# Design review: a minibinder for a DjlA N-terminal domain-containing protein

The target was the co-chaperone DjlA N-terminal domain-containing protein from a Marinimicrobia bacterium.

Target sequence, possibly a single domain of the protein: MNKRKDSKEIILSSACLLLSIANADENIDKTELKIIDDIIKDFFNLNEYESDDIIKEAKHDLKKSTDYFSYGSVLNQHFSLADKIDFISCIFEVAYSDGEYHYMEEHMIKKIAHMLHIENKDLVNVKMDIKRLFNLD

Starting binder, 65 residues: RLRAEFREQLLELLDQYEAARRAGDTARAREIVDEIERLAEEYDEKGVLLEQYREAIAKNRRAVQ

Folding the sequences together gives this model.
């Protein structure tokens, strides 16, 4: 059963932030889109049709919007700390989808973490917890 | 949220793995990679295992052979 308390505004804001990470170099590839779709379905317990609709709408909104702060503000008001950490982990997984950690995406991750009021210690745990794909840093 | 469940369990095993590698306990390191592989198989069956995790596991399997 889908979660009852996740509004479309929350889901859309989340998708916009995920897409913005993938779009950091102005090119979203098919692999990143699949990861984002899989993340949204799992995070919000959406079926394939619901996720497809959200992704399409988020792409449209992101095309003309540069106000990432408003997306973060929506999430900050509704996410628990656990939700925020889970979400930042998802952001990192999108950014690290090609096995490399790029400066542009690292900058975006830091901005999103700041918008969610995640302390540096929690952010370090999240990044270290993904473990740089087992290089064990 | 299956991905979060996976990450939490994986990180516990990775802490143990890092400790075993630092101690030079290669038998223990291999056992932990076995556990990581079993965990990954479970979540792959649930449809939520990302390819970068699969690749990282394979890399570390080779490192402990």

Every structure and every effect on binding described here was predicted by computation, and none was measured.

## The binder's N-terminus and helix 1

The first variant, L11I in the binder's helix 1, left predicted affinity essentially unchanged. Leucine had rested against target D129, whereas isoleucine only grazed it. That contact apparently contributed little, and the starting design remained the current lead.

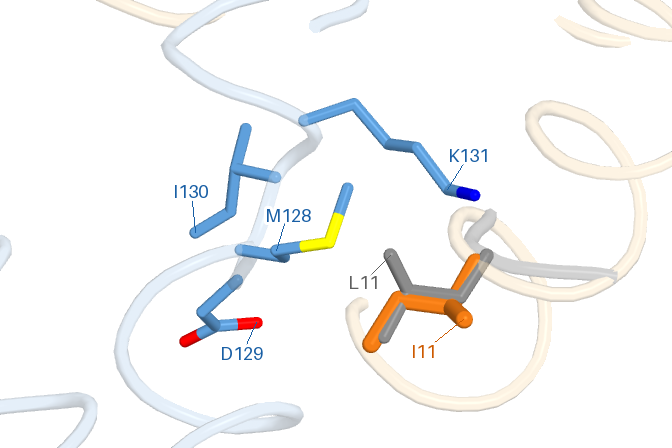
L11I beside target M128, D129, I130 and K131, with the old side chain gray, the new one orange and target residues blue, as in all the close-ups. Throughout, dashed lines are the polar contacts of just the one model drawn; the text goes by what most predictions agree on, which may be fewer bonds.

With R1L, at the binder's N-terminus, predicted binding was weaker. The arginine had formed a salt bridge with target D83, lain against target F43 and hydrogen-bonded to that residue's backbone. The variant could not be placed reliably on the target, so its contacts were unknown. Leucine cannot pair with a carboxylate, which probably mattered at this acidic site.

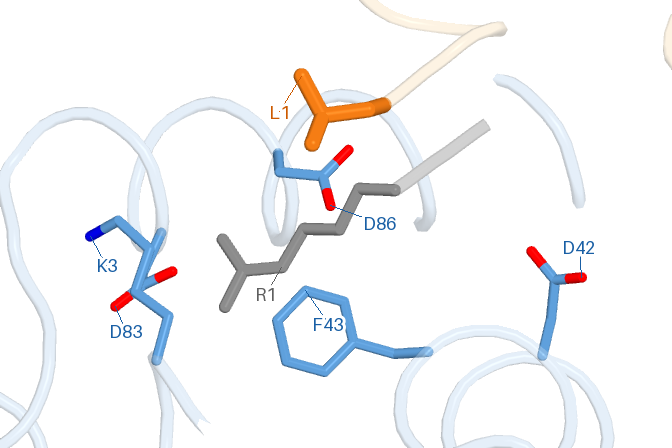
R1L with target K3, D42, F43, D83 and D86.

R7F, in helix 1, also ranked lower than the current lead. Binder R7 had made salt bridges with target D86 and E93 while touching S89 and E93. Again, no dependable binding mode emerged. A phenyl ring offers bulk but no charge, so the likely cost was leaving those acids without their partner. Neither arginine replacement was kept.

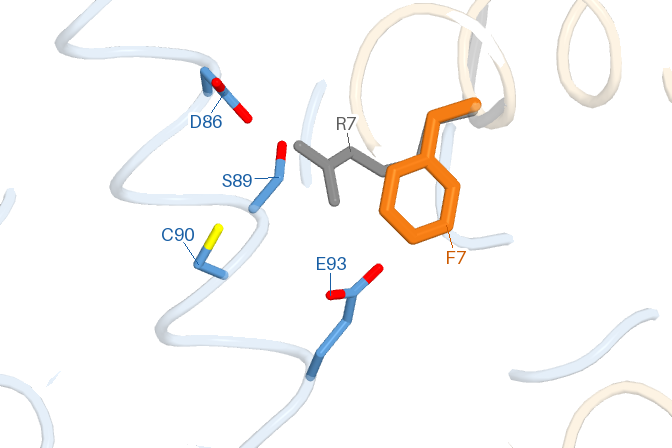
R7F, with the variant laid onto the earlier design's pose, beside target D86, S89, C90 and E93.

## The loop before helix 3 and the binder's helices

Replacing L49 with tyrosine (L49Y), in the loop before the binder's helix 3, increased predicted affinity greatly. The leucine had made no consistent contact with the target. Tyrosine lay across target K34, I35 and D38, and the pairing with D38 included a backbone hydrogen bond. A broad ring can cover both a hydrophobic side chain and the carbon portions of charged ones, which plausibly suited this helical surface.

Other contacts rearranged too. Binder R3 gained a salt bridge with target E93, and binder Q52 settled against target I35 and S97 while losing its hydrogen bond to the E93 backbone. Binder L50 left target I35 and E93. This variant became the current lead.

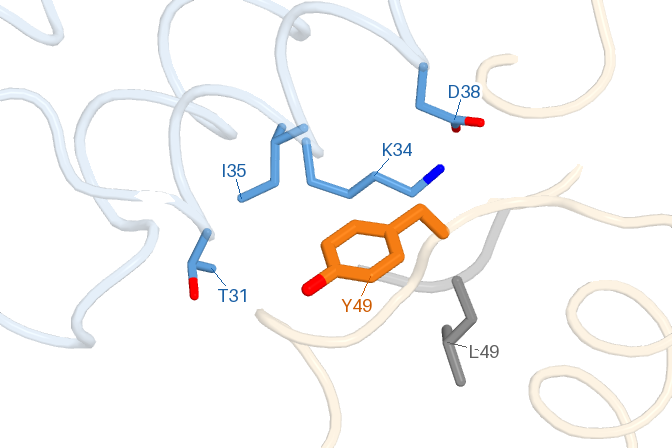
L49Y, with the old binder laid onto the new pose, beside target T31, K34, I35 and D38.

D34S, in the binder's helix 2, was predicted to be harmless but brought no gain, and was not adopted. Neither aspartate nor serine made lasting contact with the target, consistent with a position outside the interface.

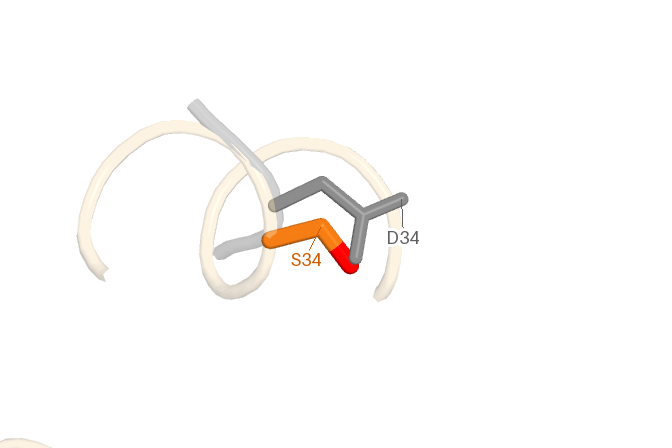
D34S, with no target residue close enough to be drawn.

The paired replacements L2A in helix 1 and I57L in helix 3 decreased predicted affinity. Alanine preserved the backbone hydrogen bond between binder position 2 and target D42. Leucine at position 57, however, lost the contact that isoleucine had made with target F134, while binder L11 picked up a contact with target D129. The lost hydrophobic contact was a plausible cause, but neither replacement was tested alone. Both were dropped.

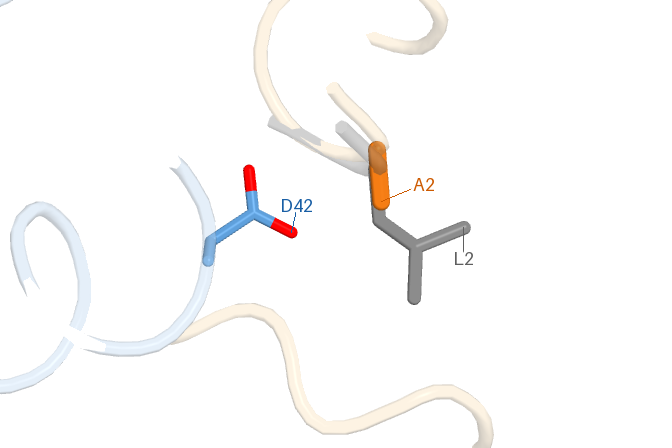
L2A beside target D42.

## The target's C-terminal end

D15P in helix 1 and A56G in helix 3, made together, gave much stronger predicted binding. Binder D15 had formed a salt bridge with target K131, whereas proline only brushed target R132. Binder A56 had sat against target L133 and F134, and glycine instead made a backbone hydrogen bond with target N135.

The binder also shifted on the target. Its R7 and L10 moved onto target L133, and its L11 onto D129. Meanwhile binder R7 left target S89, and binder L10 and L14 left F134. Proline and glycine both tend to destabilize helices, so this was not an obvious gain. Removing a methyl group may have let helix 3 approach more closely, and proline may have adjusted helix 1, but their contributions could not be separated. Both were carried forward in the current lead.

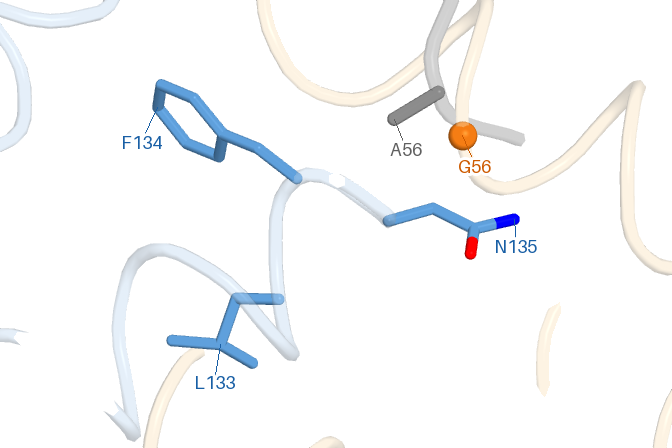
A56G with target L133, F134 and N135.

Y53I, in helix 3, ranked far lower and was discarded. The tyrosine had hydrogen-bonded to target E93 and lain against L133 and F134, while isoleucine made only glancing contact with L133. Hydrogen bonds also disappeared along the helix, from binder Q52 to the target E93 backbone and from binder G56 and N60 to target N135. The shorter, branched side chain probably could not fill the ring's space, loosening helix 3 as a whole.

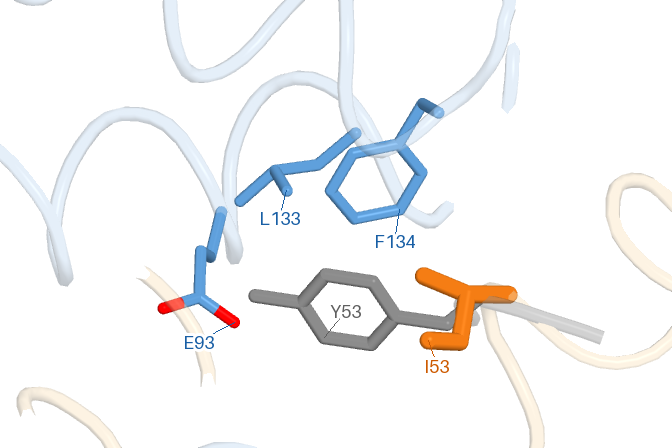
Y53I with target E93, L133 and F134.

## Around target I35, E93 and L133

Predicted affinity decreased with R3K in helix 1, although the charge was conserved. Lysine kept the salt bridges with target D38 and E93 and the backbone hydrogen bond with D42. It lost arginine's close fit against target D38, I39 and D42, and leaned on E93 instead. This suggested that the broad, flat guanidinium group supplied shape as well as charge, and arginine stayed.

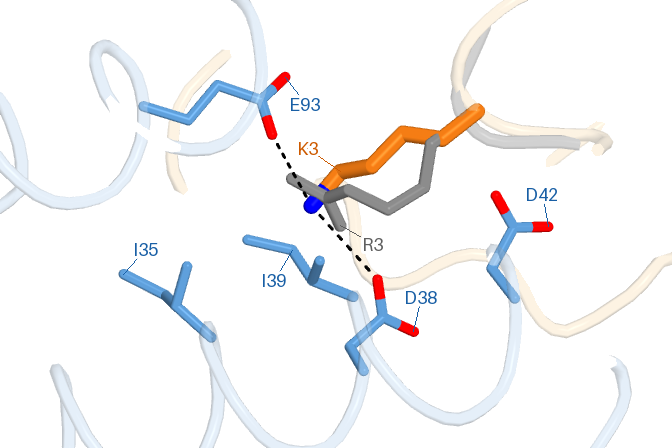
R3K with target I35, D38, I39, D42 and E93.

The double replacement Y49F and Y53F ranked about level with the current lead. Binder F49 reproduced the tyrosine's contacts with target K34, I35 and D38. Binder F53 gave up the hydrogen bond to target E93 but lay against E93, L133 and F134. Nearby, binder Q52 exchanged its contacts with target I35 and the E93 backbone for contact with S97 and a hydrogen bond to the Y96 backbone. Set beside the result with isoleucine at position 53, this suggested that the rings mattered more than their hydroxyl groups. The current lead kept both tyrosines.

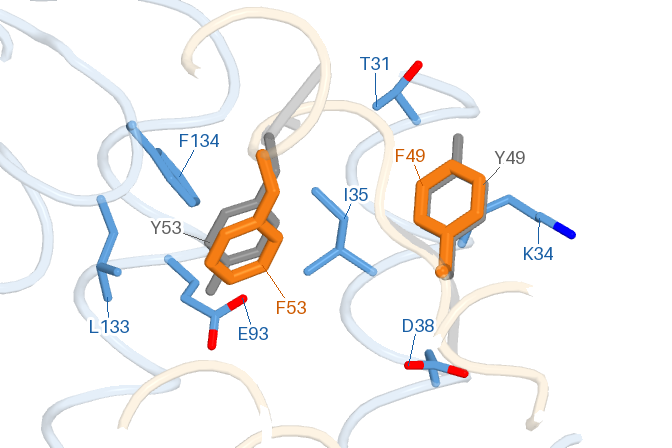
Y49F and Y53F with target T31, K34, I35, D38, E93, L133 and F134.

L10H, in helix 1, was predicted to be helpful. Histidine rested on target L133, just as leucine had, and the contact changes lay elsewhere. Binder R7 gained contact with target S89, binder Q52 with S97 and binder Y53 with E93. Binder R3 no longer pressed against target D38, and binder Q52 lost its hydrogen bond to the E93 backbone. The flat, polar ring may have subtly reseated its neighbors, but the contacts did not clearly explain the gain. This variant became the current lead.

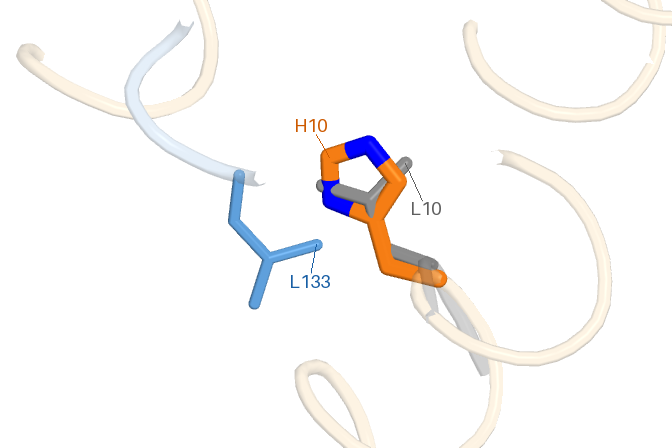
L10H beside target L133.

N60R, in helix 3, made no appreciable difference to predicted binding. Asparagine had hydrogen-bonded to target N135, whereas the longer arginine lay along N135 and bonded to the backbone of target R132. Binder G56 lost its hydrogen bond with N135, and binder Q52 and Y53 lost their close contacts with target S97 and E93, respectively. Gains and losses may have balanced, and asparagine was retained.

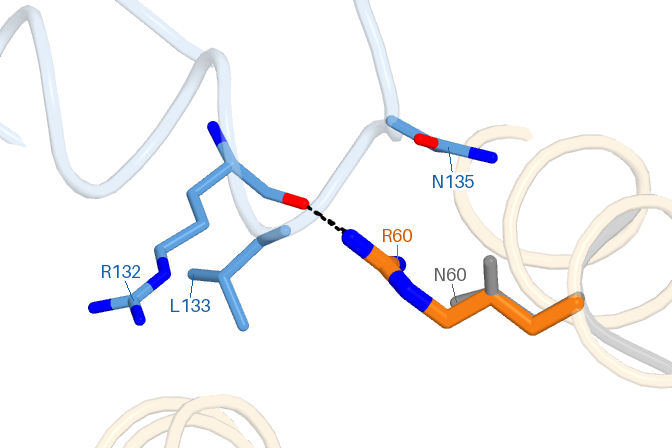
N60R with target R132, L133 and N135.

Q52D, also in helix 3, was predicted to be harmful and was set aside. Glutamine had touched target I35, S97 and F134, and the shorter aspartate kept I35 and F134 but no longer reached S97. It also brought a negative charge beside hydrophobic side chains and near target E93. Either the lost reach or the charge could have accounted for the decline.

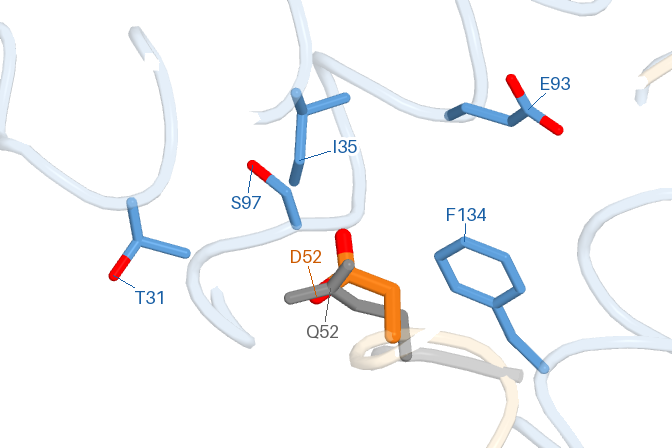
Q52D with target T31, I35, E93, S97 and F134.

## Along helix 1, from target R132 to D42

Predicted affinity held steady with E18L in helix 1. The glutamate's salt bridge with target R132 disappeared, and leucine found no stable contact in its place. Exposed ion pairs compete with water and often contribute little, which may have applied here. The current lead was unchanged.

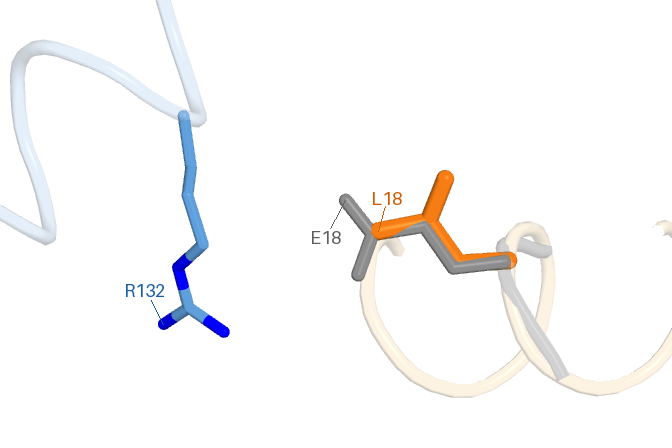
E18L beside target R132.

A4Q, near the start of helix 1, was predicted to be neutral. Alanine had hardly reached target D86, while glutamine extended far enough to lie against it. The added contact formed no salt bridge or hydrogen bond and brought no evident benefit, so it was not kept.

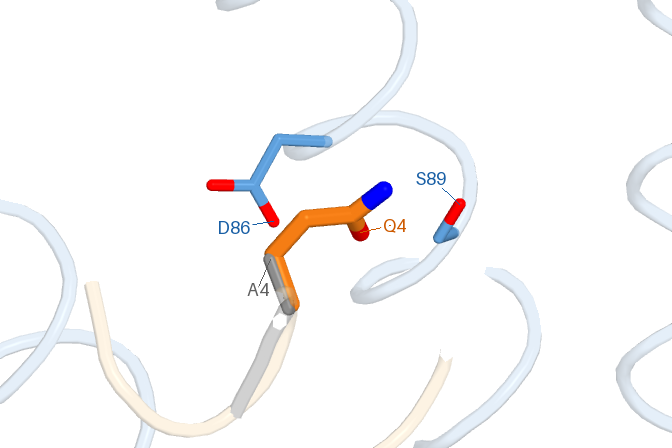
A4Q with target D86 and S89.

Combining L2M with G47E, in the loop before helix 3, made predicted binding much weaker. Binder L2 had made a backbone hydrogen bond with target D42, and binder G47 had just skimmed target D38. The variant had no reliable modelled position on the target. Glutamate could have repelled D38 or strained a loop that needed glycine's flexibility, but methionine's part could not be excluded. Both replacements were dropped.

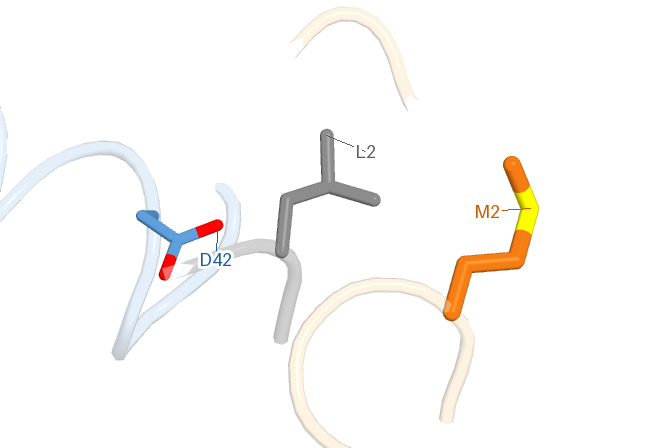
L2M, with the variant laid onto the earlier design's pose, beside target D42.

E18D ranked alongside the current lead and did not displace it. The shorter aspartate still formed the salt bridge with target R132. Since leucine had also been tolerated, neither length nor charge appeared critical at binder position 18.

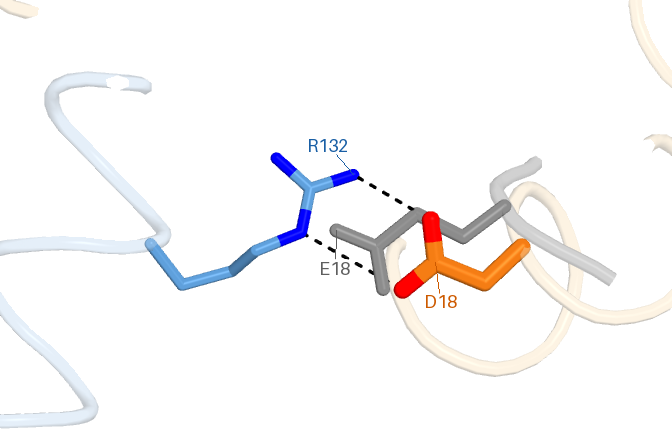
E18D beside target R132.

With L2Y, predicted binding was about the same, and leucine was retained. Tyrosine preserved the backbone hydrogen bond with target D42, as expected for a contact that did not use the binder's side chain. This tolerance hinted that I57L and G47E were the costly members of the earlier pairs, without proving it.

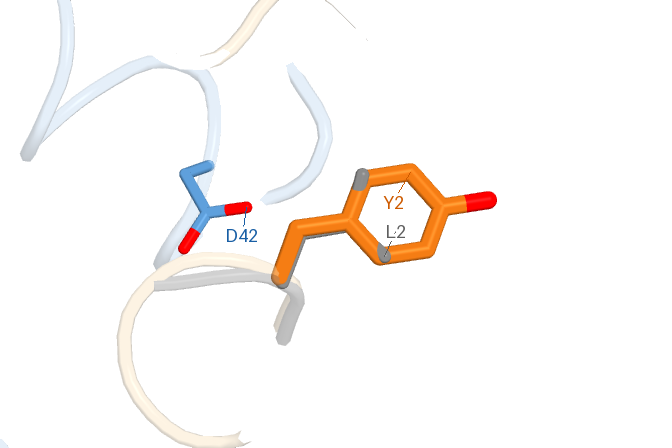
L2Y beside target D42.

## The resulting interface

The best design carried L10H, D15P, L49Y and A56G. It ranked far higher than the start, and its interface was predicted with confidence.

Final binder: RLRAEFREQHLELLPQYEAARRAGDTARAREIVDEIERLAEEYDEKGVYLEQYREGIAKNRRAVQ

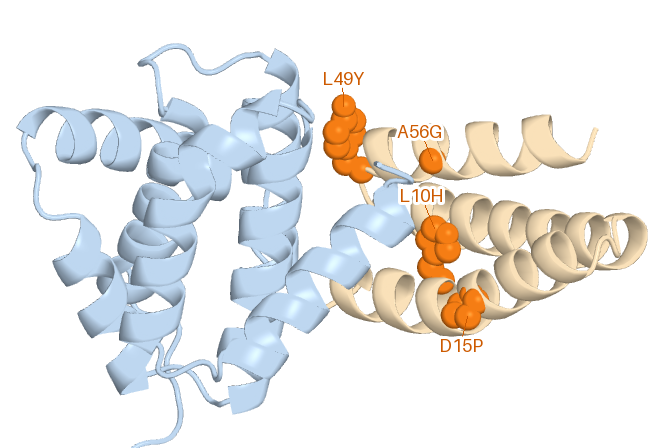
The whole final complex, with the target pale blue, the binder pale orange and the side chains that differ from the start as orange spheres.

The predictions favored arginines at binder positions 1, 3 and 7, facing the target's acidic surface. In the final model, binder R1 paired with target D83 and D86 despite lying near the like-charged target R4. Binder R3 paired with target D38 and E93, and binder R7 with D86 and E93. Hydrophobic replacements at positions 1 and 7 were disfavored, as was even lysine at position 3.

They also favored aromatic rings at binder position 49, over target K34, I35 and D38, and at position 53, against target E93, L133 and F134. Tyrosine and phenylalanine served about equally when exchanged together. Histidine was preferred to leucine at position 10, on target L133, and glutamine to aspartate at position 52. Binder P15 and G56 were supported only as a pair, with G56, K59 and N60 hydrogen-bonding to target N135.

Binder positions 2, 4, 11, 18, 34 and 60 tolerated the single replacements tried, without predicted gain. The predictions argued for keeping I57 and G47, though only on evidence from paired changes, and against removing the arginines, putting an acid at position 52 or giving up the ring at position 53.